# Side-chain preferences of a minibinder against (S)-2-haloacid dehalogenase 4A

The target was (S)-2-haloacid dehalogenase 4A from Pseudomonadota.

Target sequence: MAEPRLAPAGSVAGQRGGLARLKAGHIIATLSNGNTSLLLNMAKYAGLPWDAILGAEAAQAYKPMPQAYLRTAELLDLPPERICLVAAHNGDLAAARRCGFKTAFITRPREFGPNQQTDLLAEQDWDWVARDLVELAGILGC

Starting minibinder: GRAILVEILFREFFLELAKDIDDEEIREKVVDLLAYVGEKQDETGDEEYAVELAVEKLRGAPDDVQRAFIKIAEKLFRNKQFRHILDFLRRR

The predicted pose of the binder on its target:
């Protein structure tokens, strides 16, 4: 019997699979400057298994303001050191790290368009670096 | 236990939203523009500036690209960023 084919790891289906694995051992949530309604519509459309939709509206502050990260930690009732931000922006990770978060960089060289000139590679020694959420789940033992 | 927070990776979601646009070139152009707007908003924290950049790029695009953008933006319906872009395009 042939193994079922897996969706490409960076696709929506691959991201859904990576999130499901991460969810088995972690609380998973969004942390985005996008509006809550946008994040909810995307999650519902793509079947993403978030435990919570968090972001700028919930924190009442936009990233990279420290309040965006620290208020989110308060909402989760977790110390920042127990929270990992996964992002494709080095600036976002730097701001989160200054607040005490762990950091995981996901490489997305075309996330912002074909002429992307920034965030092509990890710019610091982040706690983890992965190509996608599936690889990150593997690195974290999920 | 531990929490993992994820910045939304908009490009893949926009590709999924746009999957019913038959013309691949149009689909990719609209998705690239949406991702560009997201990048500028995150980079600057300035939604209005990001909207102005998006409108500039759209005005130079063929009508079918503009119409496809409107259809995707309408699927996202209540987002302030896309509402501002839609209002600007409709005044033309």

Binding was never measured, and every structure and outcome described here came from a predictive model.

## The first helix and its neighbors

In round 1, the swap E12→D in the binder's first helix improved predicted binding. The glutamate had rested against target G10, whereas the aspartate packed on S11, hydrogen-bonded to Q15 and formed a salt bridge with R108. The shorter side chain probably placed the same charge nearer to suitable partners. This design became the parent, the running best on which later swaps were made.

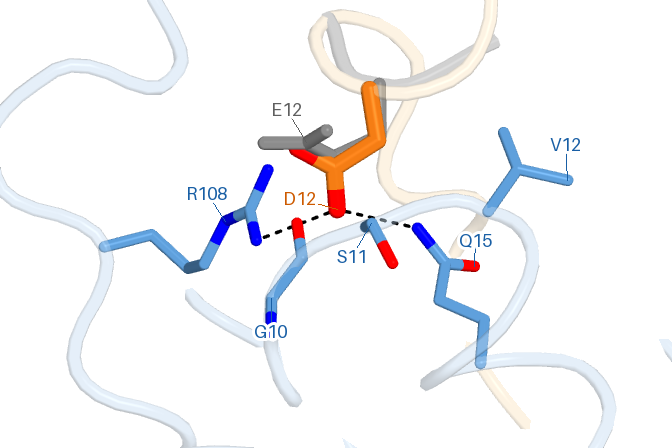
E12→D near target G10, S11, Q15 and R108, with the old side chain in gray, the new one in orange and target residues in blue. Here and below, any dashes link polar atoms that lie close in one sampled model; the discussion ignores those that don't recur across predictions.

Round 2 combined E7→D and I8→Q in the loop before that helix, and predicted binding was essentially unchanged. Binder D7 gave up hydrogen bonds to target A88 and H89 but gained a salt bridge with K63. Binder I8 had lain against target T30, L39, M42 and W50, of which the polar glutamine kept only L39. Gains and losses may have balanced, and the parent was retained.

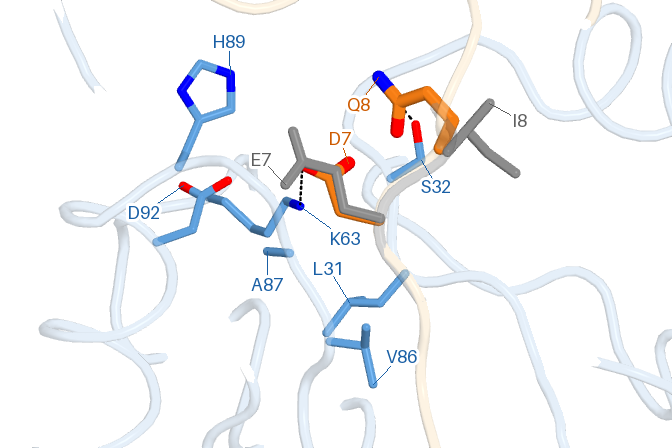
E7→D and I8→Q, with target K63, V86, A87, H89 and D92.

A35→G, in the binder's second helix, made no real difference to predicted binding in round 3. The alanine had only grazed target E111, so removing its methyl group took little from the interface. The swap was not kept.

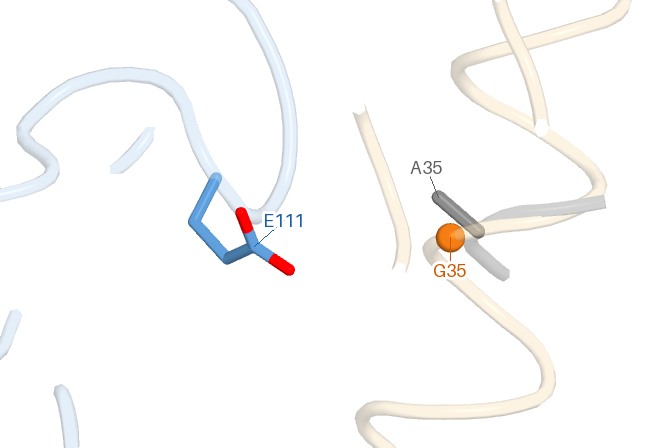
A35→G beside target E111.

## The binder strand and outlying contacts

Round 4 introduced I4→V, which left predicted binding about the same. The binder's first strand paired with the target's sheet, and valine preserved the backbone hydrogen bonds to target I27 and A29. It still packed on H26, and the lost contact with L22 apparently mattered little. The parent kept I4.

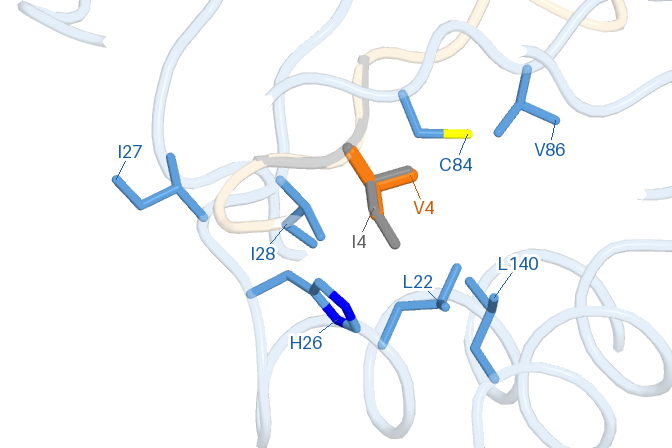
I4→V among target L22, H26, I27 and I28.

The binder swaps of round 5, L5→M and L76→M, were together expected to enhance affinity. On the strand, M5 kept the leucine's contacts with target A29, L31, L76 and I83 and also reached L54, T72 and L85, suggesting that a long, flexible side chain suited this largely hydrophobic pocket. Binder M76, in a loop, only brushed target L38 and N41. Binder E28 and D32 also gained salt bridges with target R110. Credit could not be divided between the swaps, and both entered the parent.

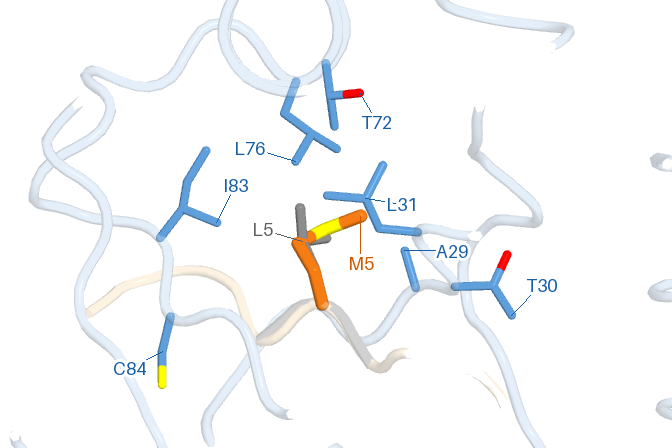
L5→M in the pocket of target A29, L31, T72, L76 and I83.

With R11→N and Q81→H in round 6, predicted binding was sharply reduced. Binder R11, in the first helix, had packed on target R110 and E111 despite sharing the charge of R110. Asparagine hydrogen-bonded to the backbone of R110 but no longer packed on it, and binder D32 lost its salt bridge there. In the binder's fifth helix, H81 lacked the glutamine's hydrogen bond to target N35. Either swap could have been responsible, and both were discarded.

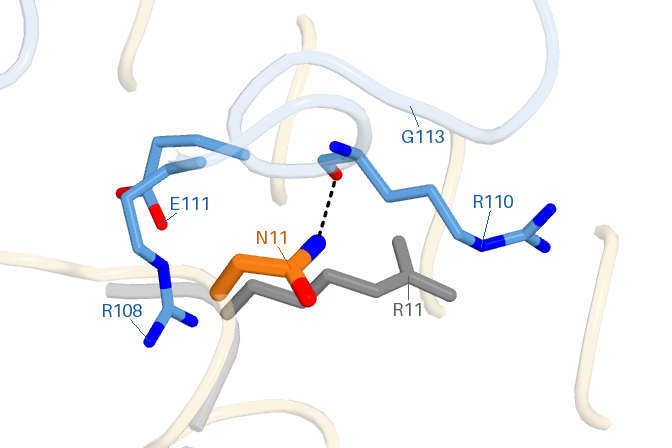
R11→N with target R108, R110 and E111.

## The first helix and the surrounding loops

Round 7 paired E7→I with F13→N and was expected to reduce affinity greatly. The model could not place this binder reliably, so no new contacts could be read. In the parent, E7 hydrogen-bonded to target A88 and H89, while F13, in the first helix, lay on M42 and Y45. Replacing a polar group with a hydrocarbon at one site, and doing the reverse at the other, plausibly mismatched both. The parent stood.

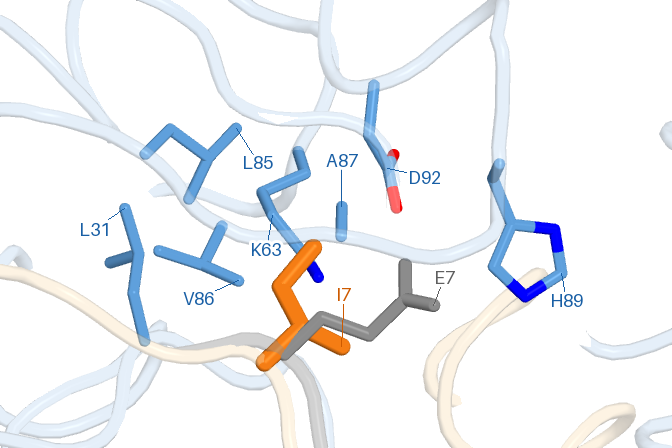
E7→I with target V86, A87, H89 and D92.

F13→R and M76→A, in round 8, also strongly reduced predicted binding and were dropped. Again there was no trustworthy binding pose. Binder M76 had made only glancing contact, so suspicion fell on exchanging the ring that covered target M42 and Y45 for a charged group. That reading fitted round 7, although position 13 was never changed alone.

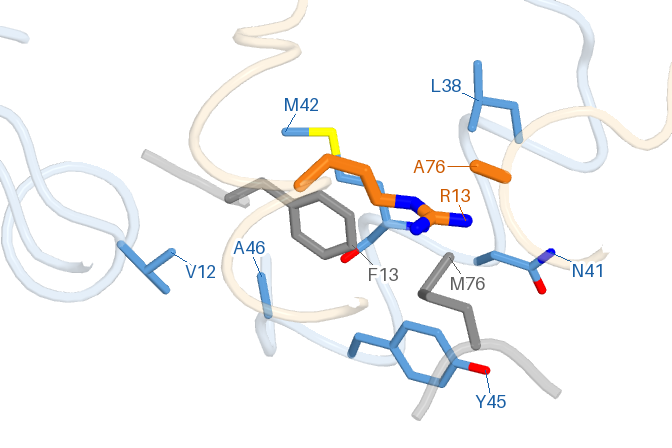
F13→R and M76→A, with target L38, N41, M42 and Y45.

Predicted binding improved in round 9 with G1→M and E39→N. At the binder's N terminus, M1 merely skimmed target R82. In the second helix, N39 stayed on target F112 but traded the glutamate's contacts with H89 for hydrogen bonds to the side chain and backbone of E111. A neutral amide can donate such bonds, whereas a carboxylate would repel E111. Binder D42 also gained a salt bridge with target K63. Position 39 seemed the likelier contributor, and both swaps passed into the parent.

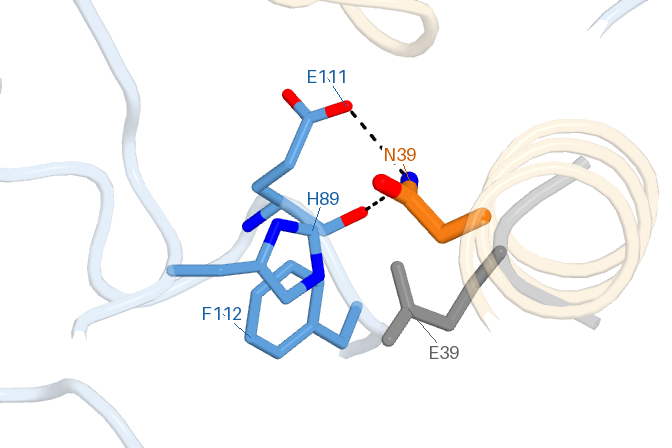
E39→N beside target H89, E111 and F112.

The swap in round 10, D12→S, was expected to reduce affinity. Serine kept the hydrogen bond to target Q15 but lost the contacts with G10 and S11 and the salt bridge with R108. A small polar residue was apparently not enough without the negative charge, and D12 remained.

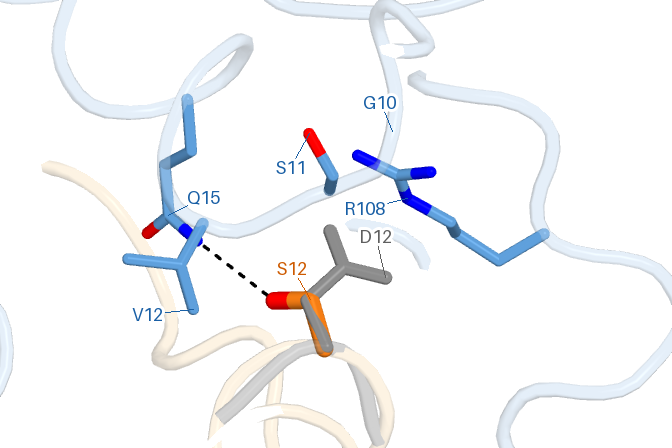
D12→S with target G10, S11, Q15 and R108.

## The strand pocket and the N-terminal segment

Round 11 brought M5→W and R78→Y, and predicted binding fell. The tryptophan kept the methionine's packing partners, added target L76 and F101, and hydrogen-bonded to T72. Binder position 78, in a loop, remained at the fringe near target N41. These contacts did not explain the loss, though a rigid indole may have crowded the pocket. Neither swap was adopted.

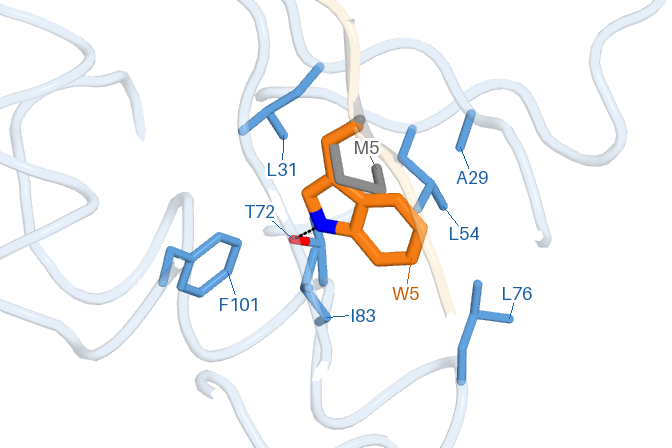
M5→W among target L31, L54, T72, L76, I83 and F101.

Restoring the starting residues with M5→L and D12→E reduced predicted binding in round 12. Leucine touched target L76 but no longer reached L54 or T72. Glutamate made the salt bridge with target R108, yet missed the hydrogen bonds to Q15 and the S11 backbone. Together with rounds 1 and 10, this suggested that position 12 needed both the charge and the shorter length. The parent was retained.

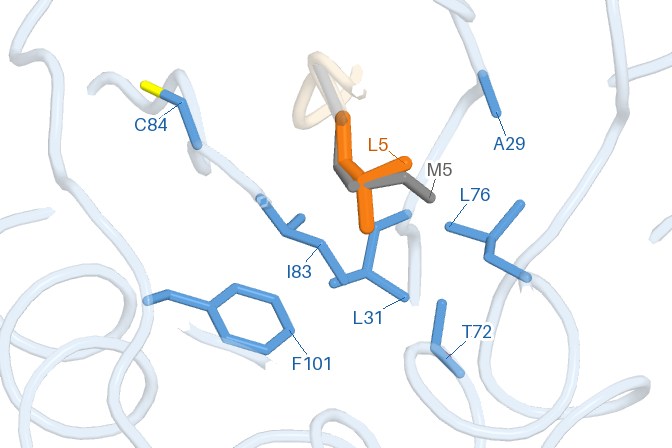
M5→L with target A29, L31, T72, L76 and I83.

In round 13, M1→F with R11→K was expected to lower affinity. The phenylalanine spread over target H26, R82, I83, C84, W128 and L140, far beyond the methionine's slight contact. Lysine preserved the charge at position 11 but stopped packing on target R110, and binder E28 and D32 lost their salt bridges to that residue. Those losses may have outweighed the new packing, and both swaps were set aside.

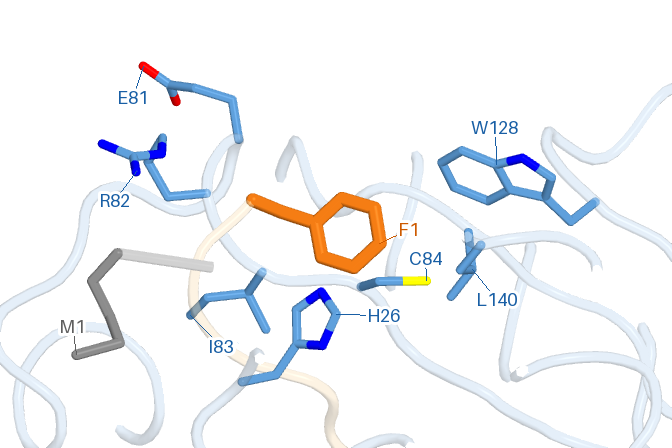
M1→F with target H26, R82, C84, W128 and L140, the old binder being laid onto the new pose.

A large reduction in predicted binding followed R11→Q and M76→D in round 14. Like asparagine and lysine, glutamine bonded to the backbone of target R110 without packing on it, while binder D76 lost the faint contact with target L38 and N41. The recurring pattern implicated the loss of arginine, although each replacement had come with another swap. The parent stayed as it was.

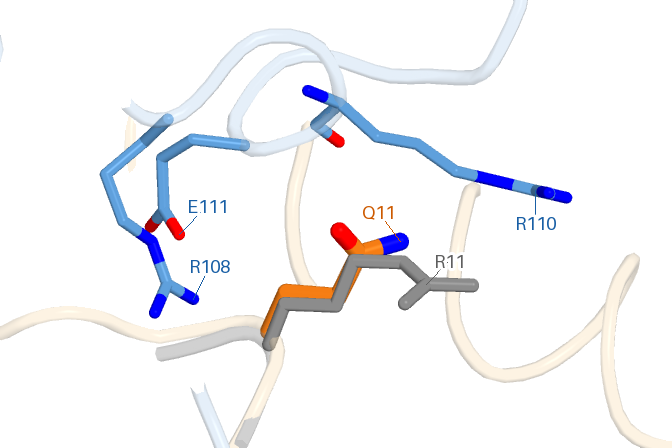
R11→Q near target R108, R110 and E111.

Round 15 made the swaps M1→Y and F10→A, which reduced predicted binding. The tyrosine packed only on target R82. In the first helix, A10 kept the backbone hydrogen bond to target E111 but lost the ring's contact with M42, and binder N39 came away from E111. So small a residue may have left this region poorly supported. Neither swap was carried forward.

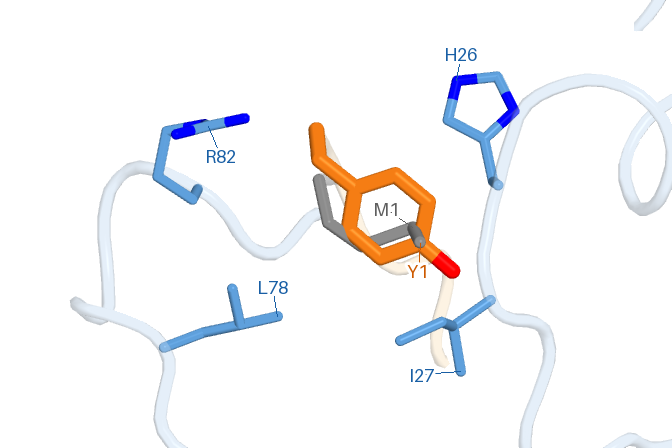
M1→Y beside target H26, I27, L78 and R82.

After E7→P and F10→M in round 16, predicted binding was about level with the parent, which was kept. Proline packed on target V86 but lost the glutamate's hydrogen bonds, and methionine, like alanine, did not pack on M42. Binder V6 lost its backbone bond to target L31, while V6, I8 and F13 gained packing on target L19, W50 and A46, respectively. This may have compensated. Neither the polar contacts of E7 nor the ring of F10 appeared indispensable.

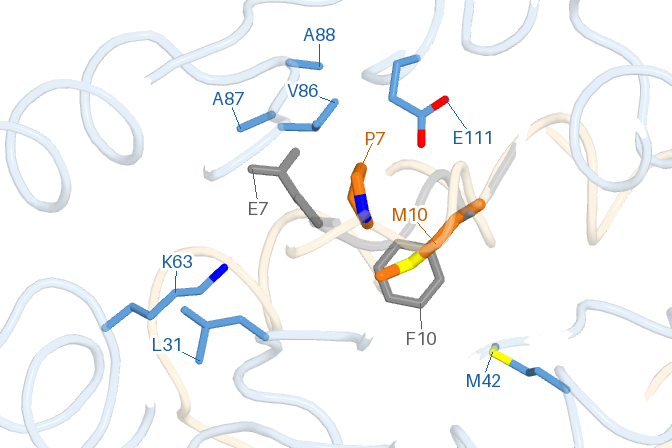
E7→P and F10→M, with target M42, V86, A87, A88 and E111.

## The second helix, the strand and adjoining loops

D42→P and G45→F, in round 17, were expected to reduce affinity severely. Binder D42, in the second helix, had hydrogen-bonded to target S32 and N33 and formed a salt bridge with K63, while proline only packed on Y62. In the following loop, binder F45 packed on target A56, E57 and Y62 but lacked the glycine's backbone bond to Y62. The added packing probably could not replace the polar network, and proline may also have distorted the helix. Both were rejected.

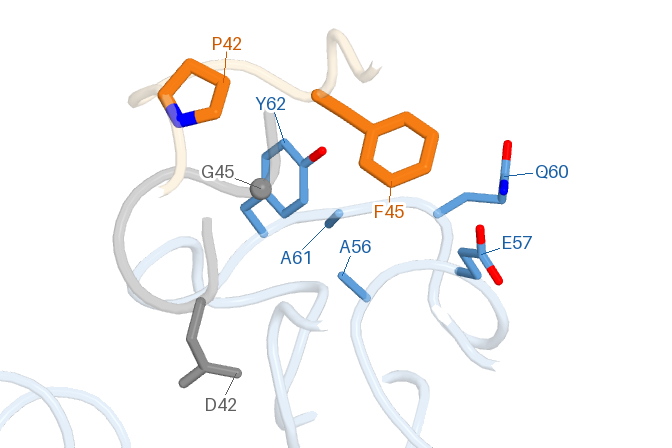
D42→P and G45→F with target A56, E57 and Y62, the old binder being laid onto the new pose.

Round 18 combined I4→K and L17→M, and predicted binding was reduced. Lysine maintained the strand pairing, hydrogen-bonded to target H26 and packed on C84 and V86, but left L22. In the first helix, M17 lay on target Y45 as leucine had. Since valine had lost L22 without penalty, a charge in this mostly nonpolar site was the more plausible cause. The parent was unaltered.

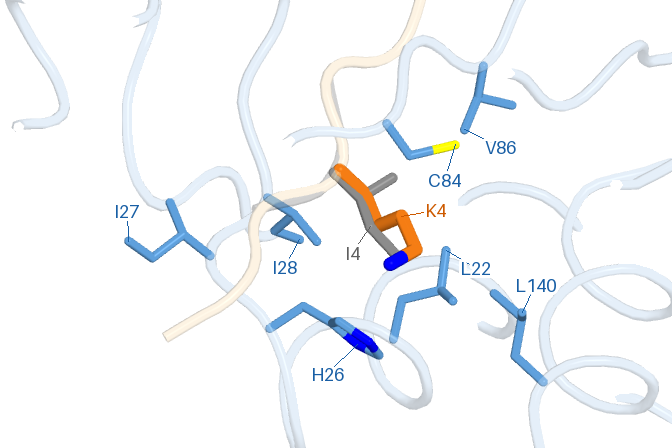
I4→K among target L22, H26, C84 and V86.

In round 19, L9→F and D42→E improved predicted binding. Leucine, in the loop before the first helix, had packed on target Q15 and R108. The larger ring lost a backbone bond to Q15 but also reached A88, I106 and L133, apparently filling a hydrophobic recess. Binder E42 preserved the bonds to target S32, N33 and K63 and added packing on S32 and H89, despite approaching the like-charged D92. Either swap could have helped, and both were kept.

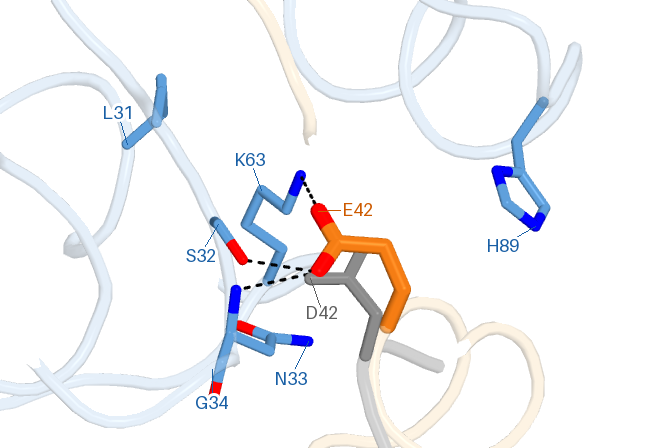
D42→E with target S32, N33, K63 and H89.

## The assembled interface

Round 19 produced the best design, which carried G1→M, L5→M, L9→F, E12→D, E39→N, D42→E and L76→M. Its predicted binding was greatly improved over the start, and its interface was modelled with confidence.

Final minibinder: MRAIMVEIFFRDFFLELAKDIDDEEIREKVVDLLAYVGNKQEETGDEEYAVELAVEKLRGAPDDVQRAFIKIAEKMFRNKQFRHILDFLRRR

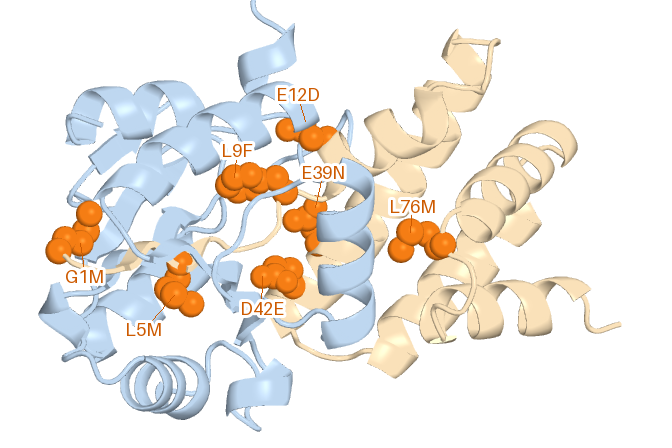
The whole final complex, with the target in pale blue, the binder in pale orange and side chains that differ from the start as orange spheres.

The predictions favored a binder whose residues 2 to 7 paired with the target's sheet through backbone hydrogen bonds, with isoleucine or valine at position 4 and flexible methionine at position 5. Hydrophobic packing continued with F9 near target I106 and L133, and F13 on target M42 and Y45. Around these, the favored polar residues were D12 for target Q15 and R108, R11 against target R110 and E111, N39 for target E111, and an acidic residue at 42 for target S32, N33 and K63. Binder E28 and D32 supplied negative charge toward target R110, while positions 7, 8 and 35 tolerated some change.

The predictions argued against lysine at 4, tryptophan at 5, alanine at 10, replacement of R11, serine or glutamate at 12, polar or charged residues at 13, and proline at 42. Only the preference at position 12 rested on single swaps, so the others were less certain. Added aromatic contacts did not by themselves improve predicted binding, and the favored designs extended their packing while preserving the polar network around it.